Side-chain swaps in a nanobody against a bacterial rubrerythrin domain protein

The target is a bacterial rubrerythrin diiron-binding domain-containing protein: MDKTELVDIIKGCIAMEQTVASIYRIFMKLFPEEESFWEDLFNDEMDHHSWLTDARYIEFVDLLPSGDMLPSARHIEGSLKSAVTAIEQIKSRPVTFEEALMTALRFEKSMVEIFANELMANVFASGYESLSQRIAAAERLHLNKIEDMMIEKGFMQLS

The starting binder is a 121-residue nanobody: QVQLVESGGGLVQPGGSLRLSCAASGFNFEDNLLNWVRQPPGKGLEWVSDIFLLTGIKTYVDSVEGRFTIIRDNDKKMVYLQMTSLKTEDTAVYYCAKDAPGRRRLGLVHEGQGTQVTVSS

Here is the predicted structure of the unmutated complex.
């Protein structure tokens, strides 16, 4: 059971990366004047996705102890459901650039929460650097990029 | 070894329909973004559609939205492109492609020989 839940957690993380990358792909289409901004975020999420799906990485799942303190799969599932719902809403009713930045900010914060979790660090550890810590650090940089764009466009004031 | 084999092309009249197939092997199918790209006569590759195979989330270039549907069958390791309301400008060699490692621009790299779609009256 515990190792089955760990596999589900890893698949949930992969699905979350796919969904956030899809959101950025959609924003590239909706905002061609800012295409390169969204494309950089998309490419970064595709890198994270590739890291998570590396076959060597999956081999370490069998080496983990049976967890008696598993991360909540419900938290990841809830975040994923919210992101999928956002895609459906964006497709049915166009969003403004400000609304797109706010959507991006919301899901980047969710990604930081998921990957900064200490139990996730144990799941993705490879002996040199925790993959989850590396992804969390990258998603924090995305928060800064999105906030900088909001300031540039006048949607947010400098603090 | 990664293999992507396209089939199902042909000659159709404007307004007609075709279903393209992509048979995939040699990689973990579900963990990938799979693309349809096309090469019109005398032109470079242009991206048509993609699908994330784990989540099923799909996108399309504007010119085919509402006319083309990308479909996955993870059990058979197949991806399809259902094409309807075909136009002469849809004439091209169609390829399926997965993203390569590293930075890629929307799956513009292909592995197979493609399948020819010709839309002509």
């Amino acid at each position: 059971m515990d190792k089955t839940e760990l596999v589900d957690i890893i698949k949930g993380c992969i699905a979350m990366e796919q969904t956030v990358a899809s959101i950025y792909r959609i924003f590239m289409k909706l905002f061609p004047e800012e295409e390169s901004f969204w494309e950089d975020l998309f490419n970064d999420e595709m890198d994270h996705h590739s890291w998570l799906t590396d076959a060597r990485y999956i081999e370490f799942v069998d080496l983990l102890p049976s967890g008696d303190m598993l991360p909540s799969a419900r938290h990841i599932e809830g975040s994923l459901k919210s992101a999928v719902t956002a895609i459906e809403q964006i497709k049915s009713r166009p969003v403004t650039f400000e609304e797109a930045l706010m959507t991006a900010l919301r899901f980047e914060k969710s990604m930081v929460e998921i990957f900064a979790n200490e139990l996730m660090a144990n799941v993705f550890a490879s002996g040199y650097e925790s993959l989850s810590q590396r992804i969390a650090a990258a998603e924090r940089l995305h928060l800064n990029k999105i906030e900088d764009m909001m300031i540039e466009k006048g949607f947010m004031q400098l603090s | 070894q990664v293999q992507l084999v396209e089939s199902g092309g042909g000659l159709v009249q404007p307004g007609g329909s075709l279903r393209l197939s992509c048979a995939a092997s040699g990689f973990n199918f579900e963990d990938n973004l799979l693309n349809w790209v096309r090469q019109p006569p005398g032109k470079g590759l242009e991206w048509v559609s993609d699908i994330f195979l784990l989540t099923g989330i799909k996108t399309y270039v504007d010119s085919v939205e509402g006319r083309f549907t990308i479909i996955r069958d993870n059990d058979k390791k197949m991806v399809y492109l259902q094409m309807t309301s075909l136009k002469t400008e849809d004439t091209a060699v169609y390829y399926c492609a997965k993203d390569a490692p590293g930075r890629r621009r929307l799956g513009l790299v292909h592995e197979g020989q493609g399948t020819q779609v010709t839309v002509s009256s």

The site lies on the target's helices. Binder Phe52, Leu54, Thr55 and Ile57 cover the stretch from target Ile14 to Ser22, while binder Asp50, Asp62 and Glu65 pair with target Arg25 and Lys29. The binder loop containing Arg103 and Arg105 faces target Glu39 and Asp44.

Every structure and binding outcome here is computed, not measured. Each step alters the parent, meaning the best design so far. Target residues are marked as such, and all others are the binder's. Numbering is sequential along each chain, not an antibody scheme.

1. Phe52 rests against target Gln18, Ala21, Ser22 and Met46. Does Phe52Arg hurt predicted binding? Result: Yes, severely. The variant cannot be placed on the target with confidence, so its contacts are unknown. A flexible, charged side chain is probably a poor substitute for a ring on this uncharged patch.

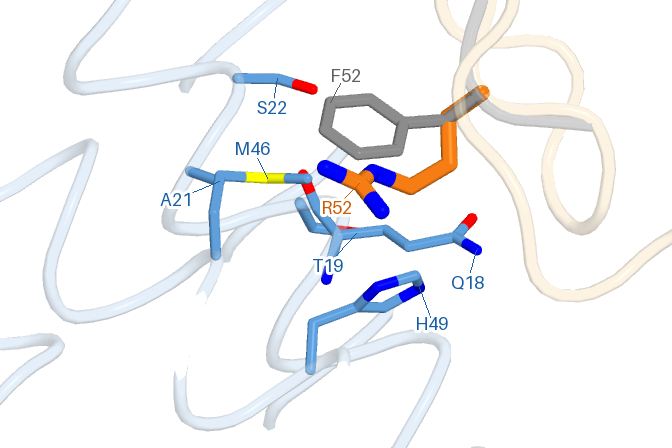
Phe52Arg laid onto the parent's pose near target Gln18, Ser22 and Met46, with the old side chain gray, the new one orange and target residues blue. These views use one predicted model apiece and draw its polar contacts as dashes; a bond that most other predictions lack is treated as absent in the text.

2. Asp50 forms a salt bridge with target Arg25, and Leu54 lies against target Ile14 and Ala15. Would Asp50Gln + Leu54Asn be expected to raise or lower binding? Result: Lower it, most likely by a lot. Gln50 only grazes target Arg25 and Phe42. Asn54 hydrogen-bonds to target Gln18, Thr19 and the Ala15 backbone, but Asp31, Phe52 and Thr55 each lose some packing. Polar bonds may not repay the lost nonpolar contact, though the swaps cannot be judged separately.

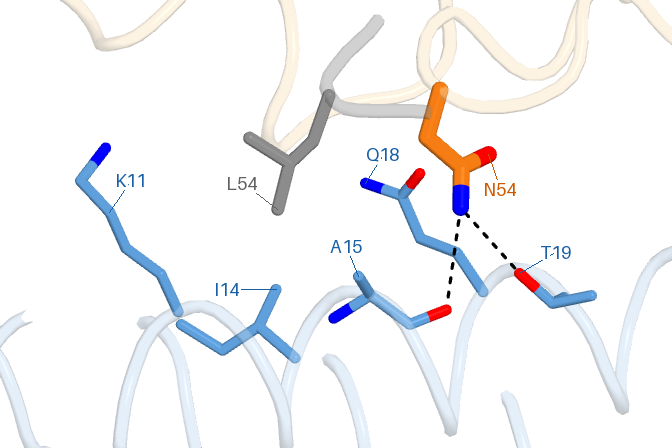
Leu54Asn beside target Ile14, Ala15, Gln18 and Thr19.

3. Asp31 touches target Thr53 and makes a backbone hydrogen bond to target His49. Leu106 skims target Arg25, Met28 and Phe42. Does Asp31Pro + Leu106Trp outperform the parent in predicted binding? Result: No, it underperforms. Pro31 keeps both contacts and adds target Ile14, while Trp106 settles on target Arg25 and Phe42. Phe52 leaves target Ser22. The extra packing apparently fails to offset some other cost, perhaps the loss of Asp31's charge.

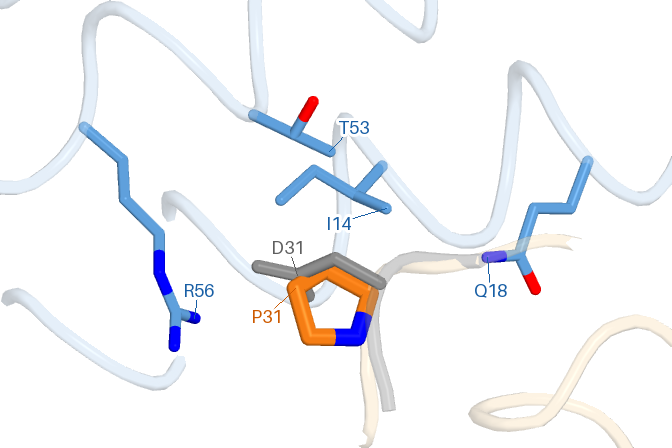
Asp31Pro near target Ile14, Gln18, Thr53 and Arg56.

4. Phe52 sits among target Gln18, Ala21, Ser22 and Met46, and Lys58 makes a backbone hydrogen bond to target Lys91. Is Phe52Trp + Lys58Thr predicted to help, hurt or be neutral? Result: Neutral, so the parent stays. Trp52 contacts target Gln18, Met46 and His49, and hydrogen-bonds to target Ser22 and the Gln18 backbone. Leu54 gains contact with target Gln18, while Ile57 loses target Ser22. Thr58 keeps the backbone bond, which presumably does not need lysine.

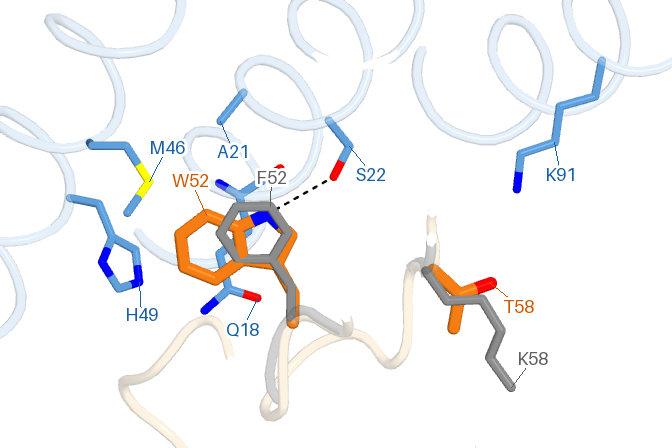
Phe52Trp + Lys58Thr with target Gln18, Ser22, Met46, His49 and Lys91.

5. Asp31 meets target His49 and Thr53. Is predicted binding preserved in Asp31Gln? Result: No, it is reduced. Gln31 retains the backbone bond to target His49 but no longer rests on target Thr53. This lone swap suggests that aspartate's shortness, its charge or both are useful here.

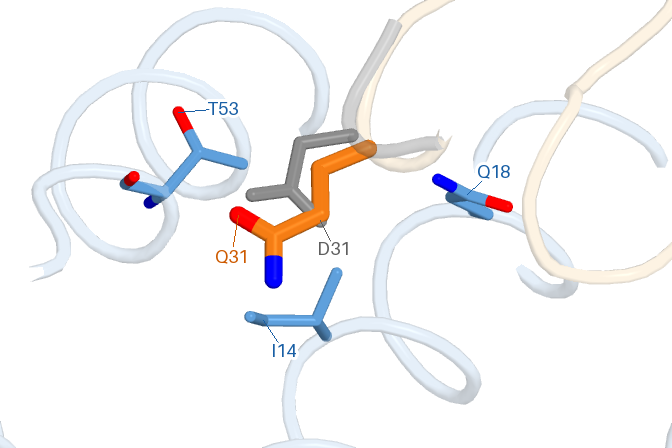
Asp31Gln near target Ile14, Gln18 and Thr53.

6. Gly102 makes only glancing contact with target Asp47. Does Gly102Ala hurt predicted binding? Result: No, it is essentially unchanged, and the swap is not kept. Ala102 finds no lasting partner, so its methyl group probably matters little in this pose. Elsewhere, Asp31 forms a salt bridge with target Arg56, Asn28 bonds to target Tyr57 and Leu54 reaches target Lys11, without net benefit.

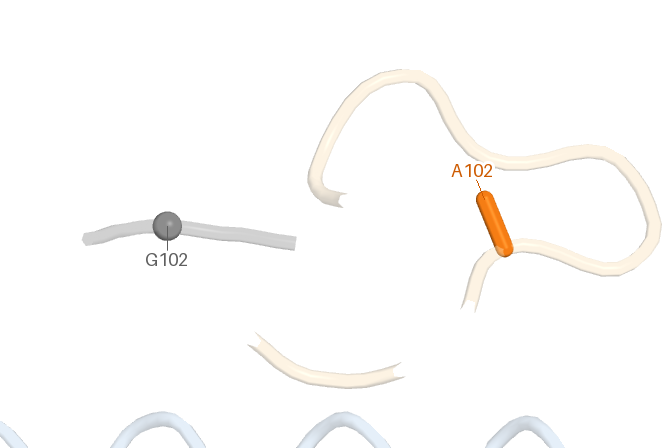
Gly102Ala, with the parent laid onto the variant's pose and no target residue near enough to draw.

7. Arg103 forms a salt bridge with target Asp44. Would Arg103Thr be expected to raise or lower binding? Result: Neither; it would likely leave binding unchanged, and the parent stays. Thr103 just brushes target Asn43, and Asp31 again pairs with target Arg56. The original bridge seems dispensable, or the new one compensates for it.

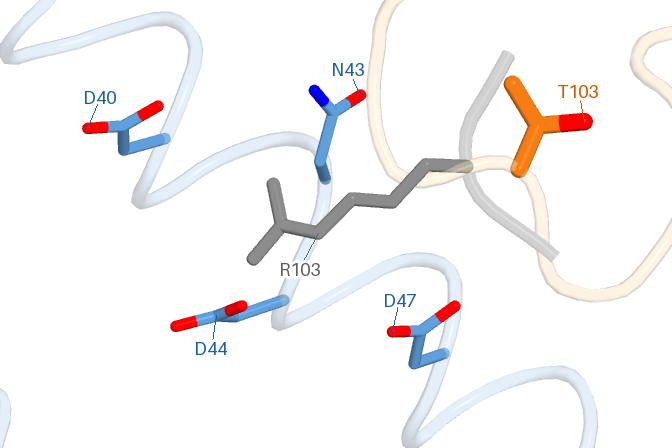
Arg103Thr near target Asp40, Asn43, Asp44 and Asp47.

8. Asp99 scarcely reaches target Met46. Does Asp99Arg outperform the parent in modelled binding? Result: No, it underperforms. Arg99 lies against target Met46 and forms a salt bridge with target Asp47, so the contacts do not explain the decline. One possibility is that aspartate helps shape the binder's own loop.

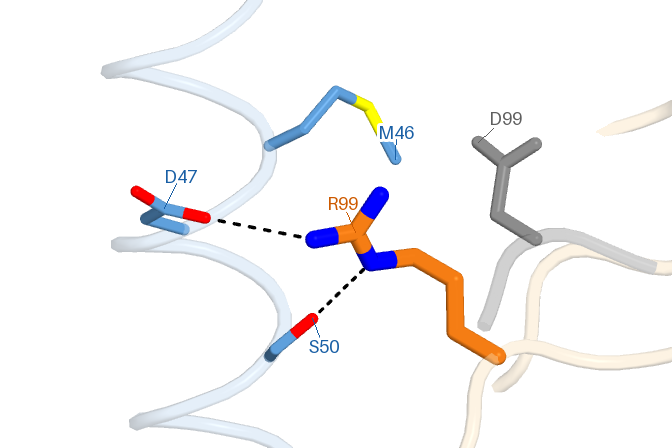
Asp99Arg beside target Met46, Asp47 and Ser50.

9. Asp31 contacts target His49 and Thr53, while Leu106 sits at the fringe of target Arg25, Met28 and Phe42. How does Asp31Asn + Leu106Tyr rate in prediction: helps, hurts or neutral? Result: Hurts. Asn31 keeps both contacts, and Tyr106 has no consistent partner. Asparagine is close to aspartate in shape but uncharged, so lost charge would fit all three swaps at position 31. Tyr106 could also contribute.

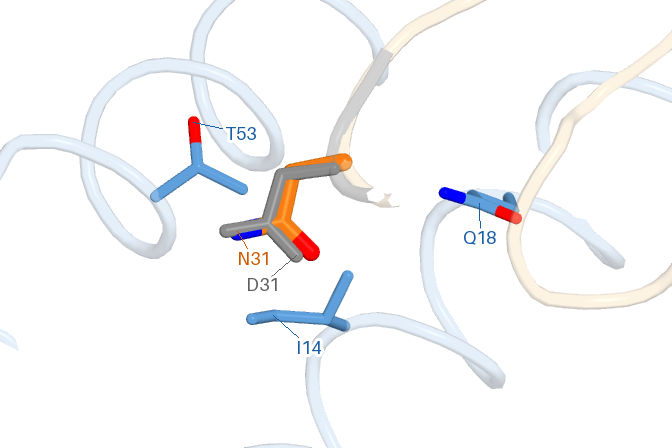
Asp31Asn near target Ile14, Gln18 and Thr53.

10. Asp50 pairs with target Arg25. Is predicted binding preserved in Asp50Trp? Result: Yes, essentially preserved, though the swap is not carried forward. Trp50 leans on target Arg25 and Phe42. Asp31 and Leu54 gain contacts, while Phe52 loses target Ala21 and Ser22. Broad aromatic packing can apparently stand in for this salt bridge.

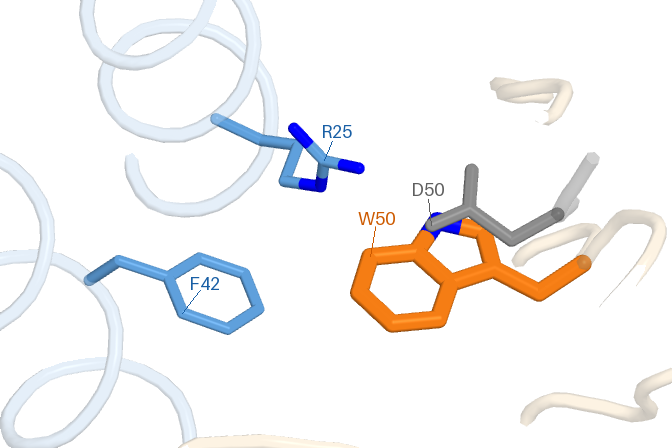
Asp50Trp with target Arg25 and Phe42.

11. Arg103 still bridges to target Asp44. Does Arg103Pro hurt predicted binding? Result: No, it helps, and this variant becomes the parent. The pose shifts, and Pro103 rests on target Glu39. Gly102 gains a backbone hydrogen bond to target Asn43, Asp31 gains one to target Gln18, and Asp99 closes in on target Met46. Since threonine was neutral, removing arginine is unlikely to be enough. Proline's ring probably holds the loop in a shape that fits better.

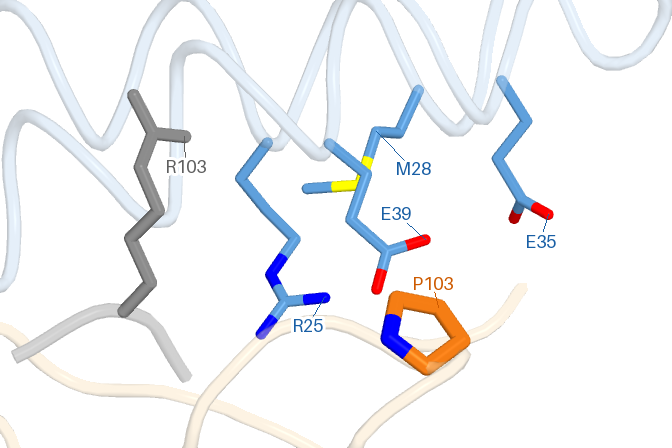
Arg103Pro, with the earlier binder laid onto the variant's pose, near target Arg25, Met28, Glu35 and Glu39.

12. In the new parent, Arg105 only brushes target Glu39 and Asn43. Would Arg105Gln be expected to raise or lower binding? Result: Neither, most likely, so arginine stays. Gln105 makes the same faint contacts. A side chain so loosely engaged probably gains little from its charge.

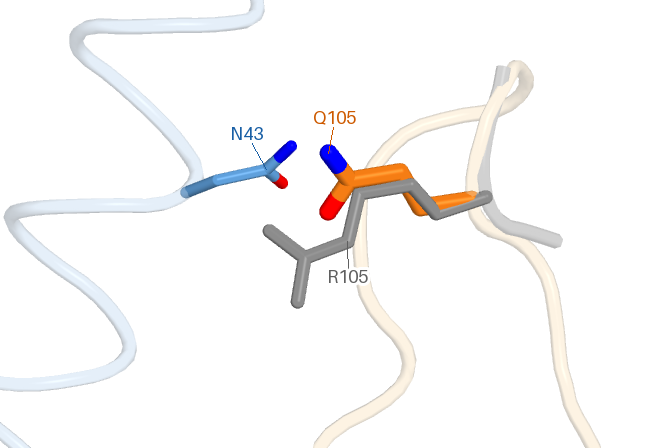
Arg105Gln near target Asn43.

13. Gly102 now makes a backbone hydrogen bond to target Asn43. Does Gly102Ile outperform the parent in predicted binding? Result: No, it falls far short. Ile102 contacts target Arg25, Met28, Glu39 and Phe42, but the backbone bond disappears. Asp99 leaves target Met46, and Asp31 loses both its bond to target Gln18 and a salt bridge it makes in this parent with target Lys11. Alanine was tolerated in the earlier pose, but a bulky, branched residue beside Pro103 probably forces the loop to rearrange.

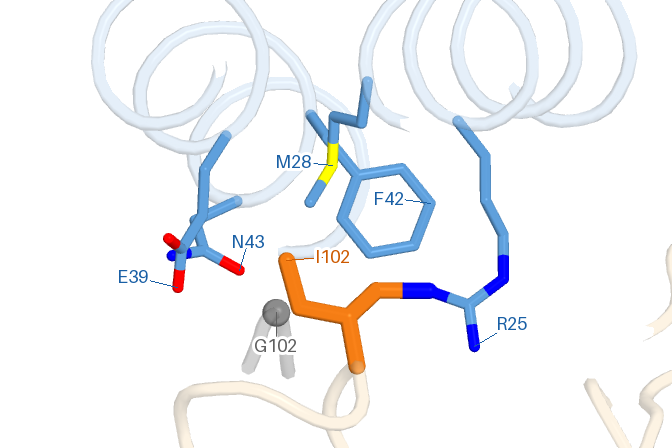
Gly102Ile with target Arg25, Met28, Glu39, Phe42 and Asn43.

14. Arg104 lies along target Ser36 and Glu39, makes a backbone hydrogen bond to the latter, and forms salt bridges with target Glu39 and Asp40. Is Arg104Tyr predicted to help, hurt or be neutral? Result: It hurts. Tyr104 rests on target Met28 and Glu35 instead. Trp47 loses target Arg25, and Phe52 loses target Ala21 and Ser22. A neutral ring likely cannot replace a positive charge on this acidic patch.

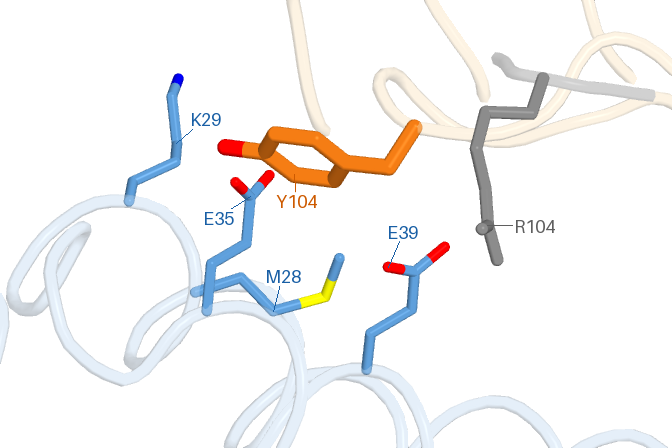
Arg104Tyr, with the parent laid onto the variant's pose, near target Met28, Lys29, Glu35 and Glu39.

15. Arg104 engages target Ser36, Glu39 and Asp40. Is predicted binding preserved in Arg104Ile? Result: No, it is greatly reduced. Ile104 keeps only packing against target Glu39. Asp31 loses its links to target Lys11 and Gln18, although Glu30 takes over the lysine, and Trp47 again leaves target Arg25. Both swaps at position 104 disturb distant contacts, suggesting that arginine's salt bridges steady the whole pose.

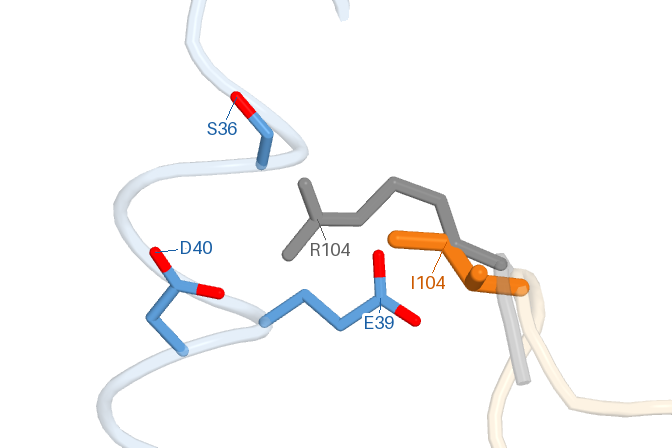
Arg104Ile beside target Ser36, Glu39 and Asp40.

16. Asn28 grazes target Lys11. Leu54 covers target Ile14 and Ala15 and makes a backbone hydrogen bond to target Gln18. Does Asn28Trp + Leu54His hurt predicted binding? Result: Yes, badly. His54 retains only target Ala15, while Trp28 reaches target Tyr57 and Arg105 pairs with target Asp47. As in step 2, a more polar residue at position 54 gives up target Ile14. That is a plausible shared cause, although neither step isolates it.

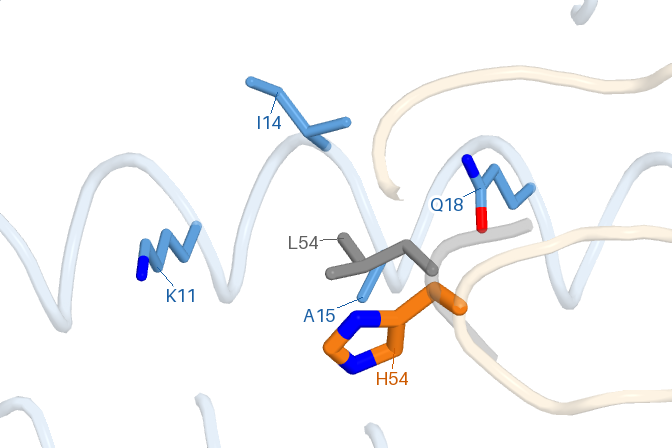
Leu54His near target Lys11, Ile14, Ala15 and Gln18.

17. Asp50 pairs with target Arg25, while Thr55 touches target Ala15 and makes a backbone hydrogen bond to target Gln18. Would Asp50Tyr + Thr55Ala be expected to raise or lower binding? Result: Lower it, most likely sharply. Tyr50 trades the salt bridge for contact with target Phe42, and Ala55 has no stable partner. Leu33, Leu53 and Leu54 find new contacts, but Phe52 loses target Ala21 and Lys58 loses target Lys91. The earlier tolerance of Trp50 casts suspicion on Thr55Ala. However, tryptophan stayed against target Arg25 and tyrosine does not, so either swap may matter.

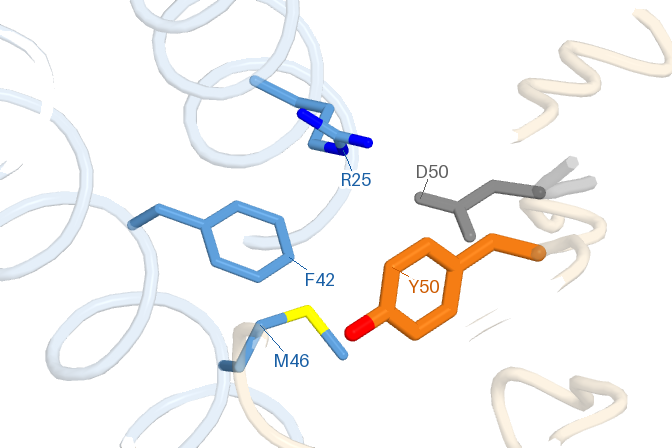
Asp50Tyr with target Arg25, Phe42 and Met46.

18. Phe52 contacts target Gln18, Ala21, Ser22 and Met46, and Leu53 hardly reaches target Gln18. Does Phe52Trp + Leu53Gly outperform the parent in predicted binding? Result: Yes, it outperforms, and both swaps are kept. Trp52 fits against target Gln18, Met46 and His49, and hydrogen-bonds to target Ser22 and the Gln18 backbone. Gly53 remains marginal, and Asp31 loses its bridge to target Lys11. Trp52 made the same contacts in step 4 with no overall gain. Glycine may let the larger ring settle, or the shifted pose may suit it, but neither swap can be credited alone.

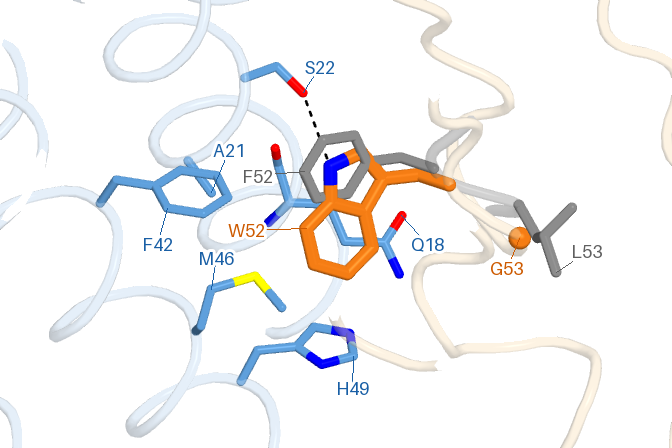
Phe52Trp + Leu53Gly with target Gln18, Ser22, Phe42, Met46 and His49.

The best design overall carries Phe52Trp + Leu53Gly + Arg103Pro. Its interface is modelled with confidence, and it is predicted to bind far better than the start.

Its sequence is: QVQLVESGGGLVQPGGSLRLSCAASGFNFEDNLLNWVRQPPGKGLEWVSDIWGLTGIKTYVDSVEGRFTIIRDNDKKMVYLQMTSLKTEDTAVYYCAKDAPGPRRLGLVHEGQGTQVTVSS

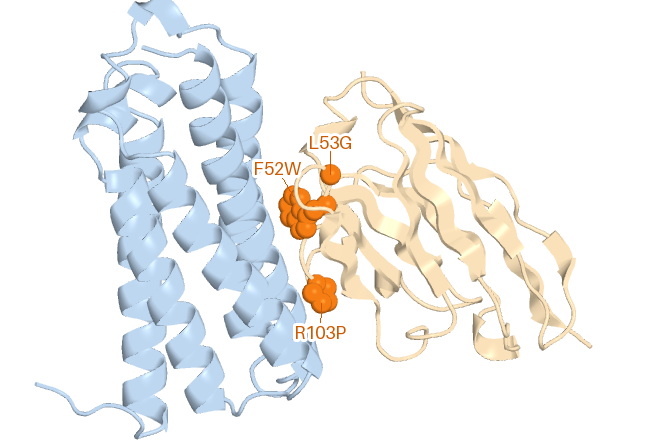
The final complex, with the target pale blue, the binder pale orange and the side chains changed by Phe52Trp + Leu53Gly + Arg103Pro as orange spheres.

For this target, the predictions favor an aromatic residue at binder position 52, between target Gln18, Ser22 and Met46, with tryptophan next to Gly53 doing best. In the loop facing the acidic patch, they favor a small residue at 102, proline at 103 and a positive Arg104 reaching target Glu39 and Asp40. They also favor a short, acidic Asp31. Nonpolar Leu54 and hydrogen-bonding Thr55 appear to suit target Ile14, Ala15 and Gln18, though that evidence comes from paired swaps. Position 50 seems to need firm contact with target Arg25, through charge or packing. The bridges from Asp62 and Glu65 to target Lys29 persist but are untested.

The predictions argue against arginine at 52 or 99, branched bulk at 102, uncharged replacements at 31 or 104, and probably polar residues at 54. They also warn against judging a swap by its new contacts alone, since several variants gain contacts locally, lose others across the interface and fare worse.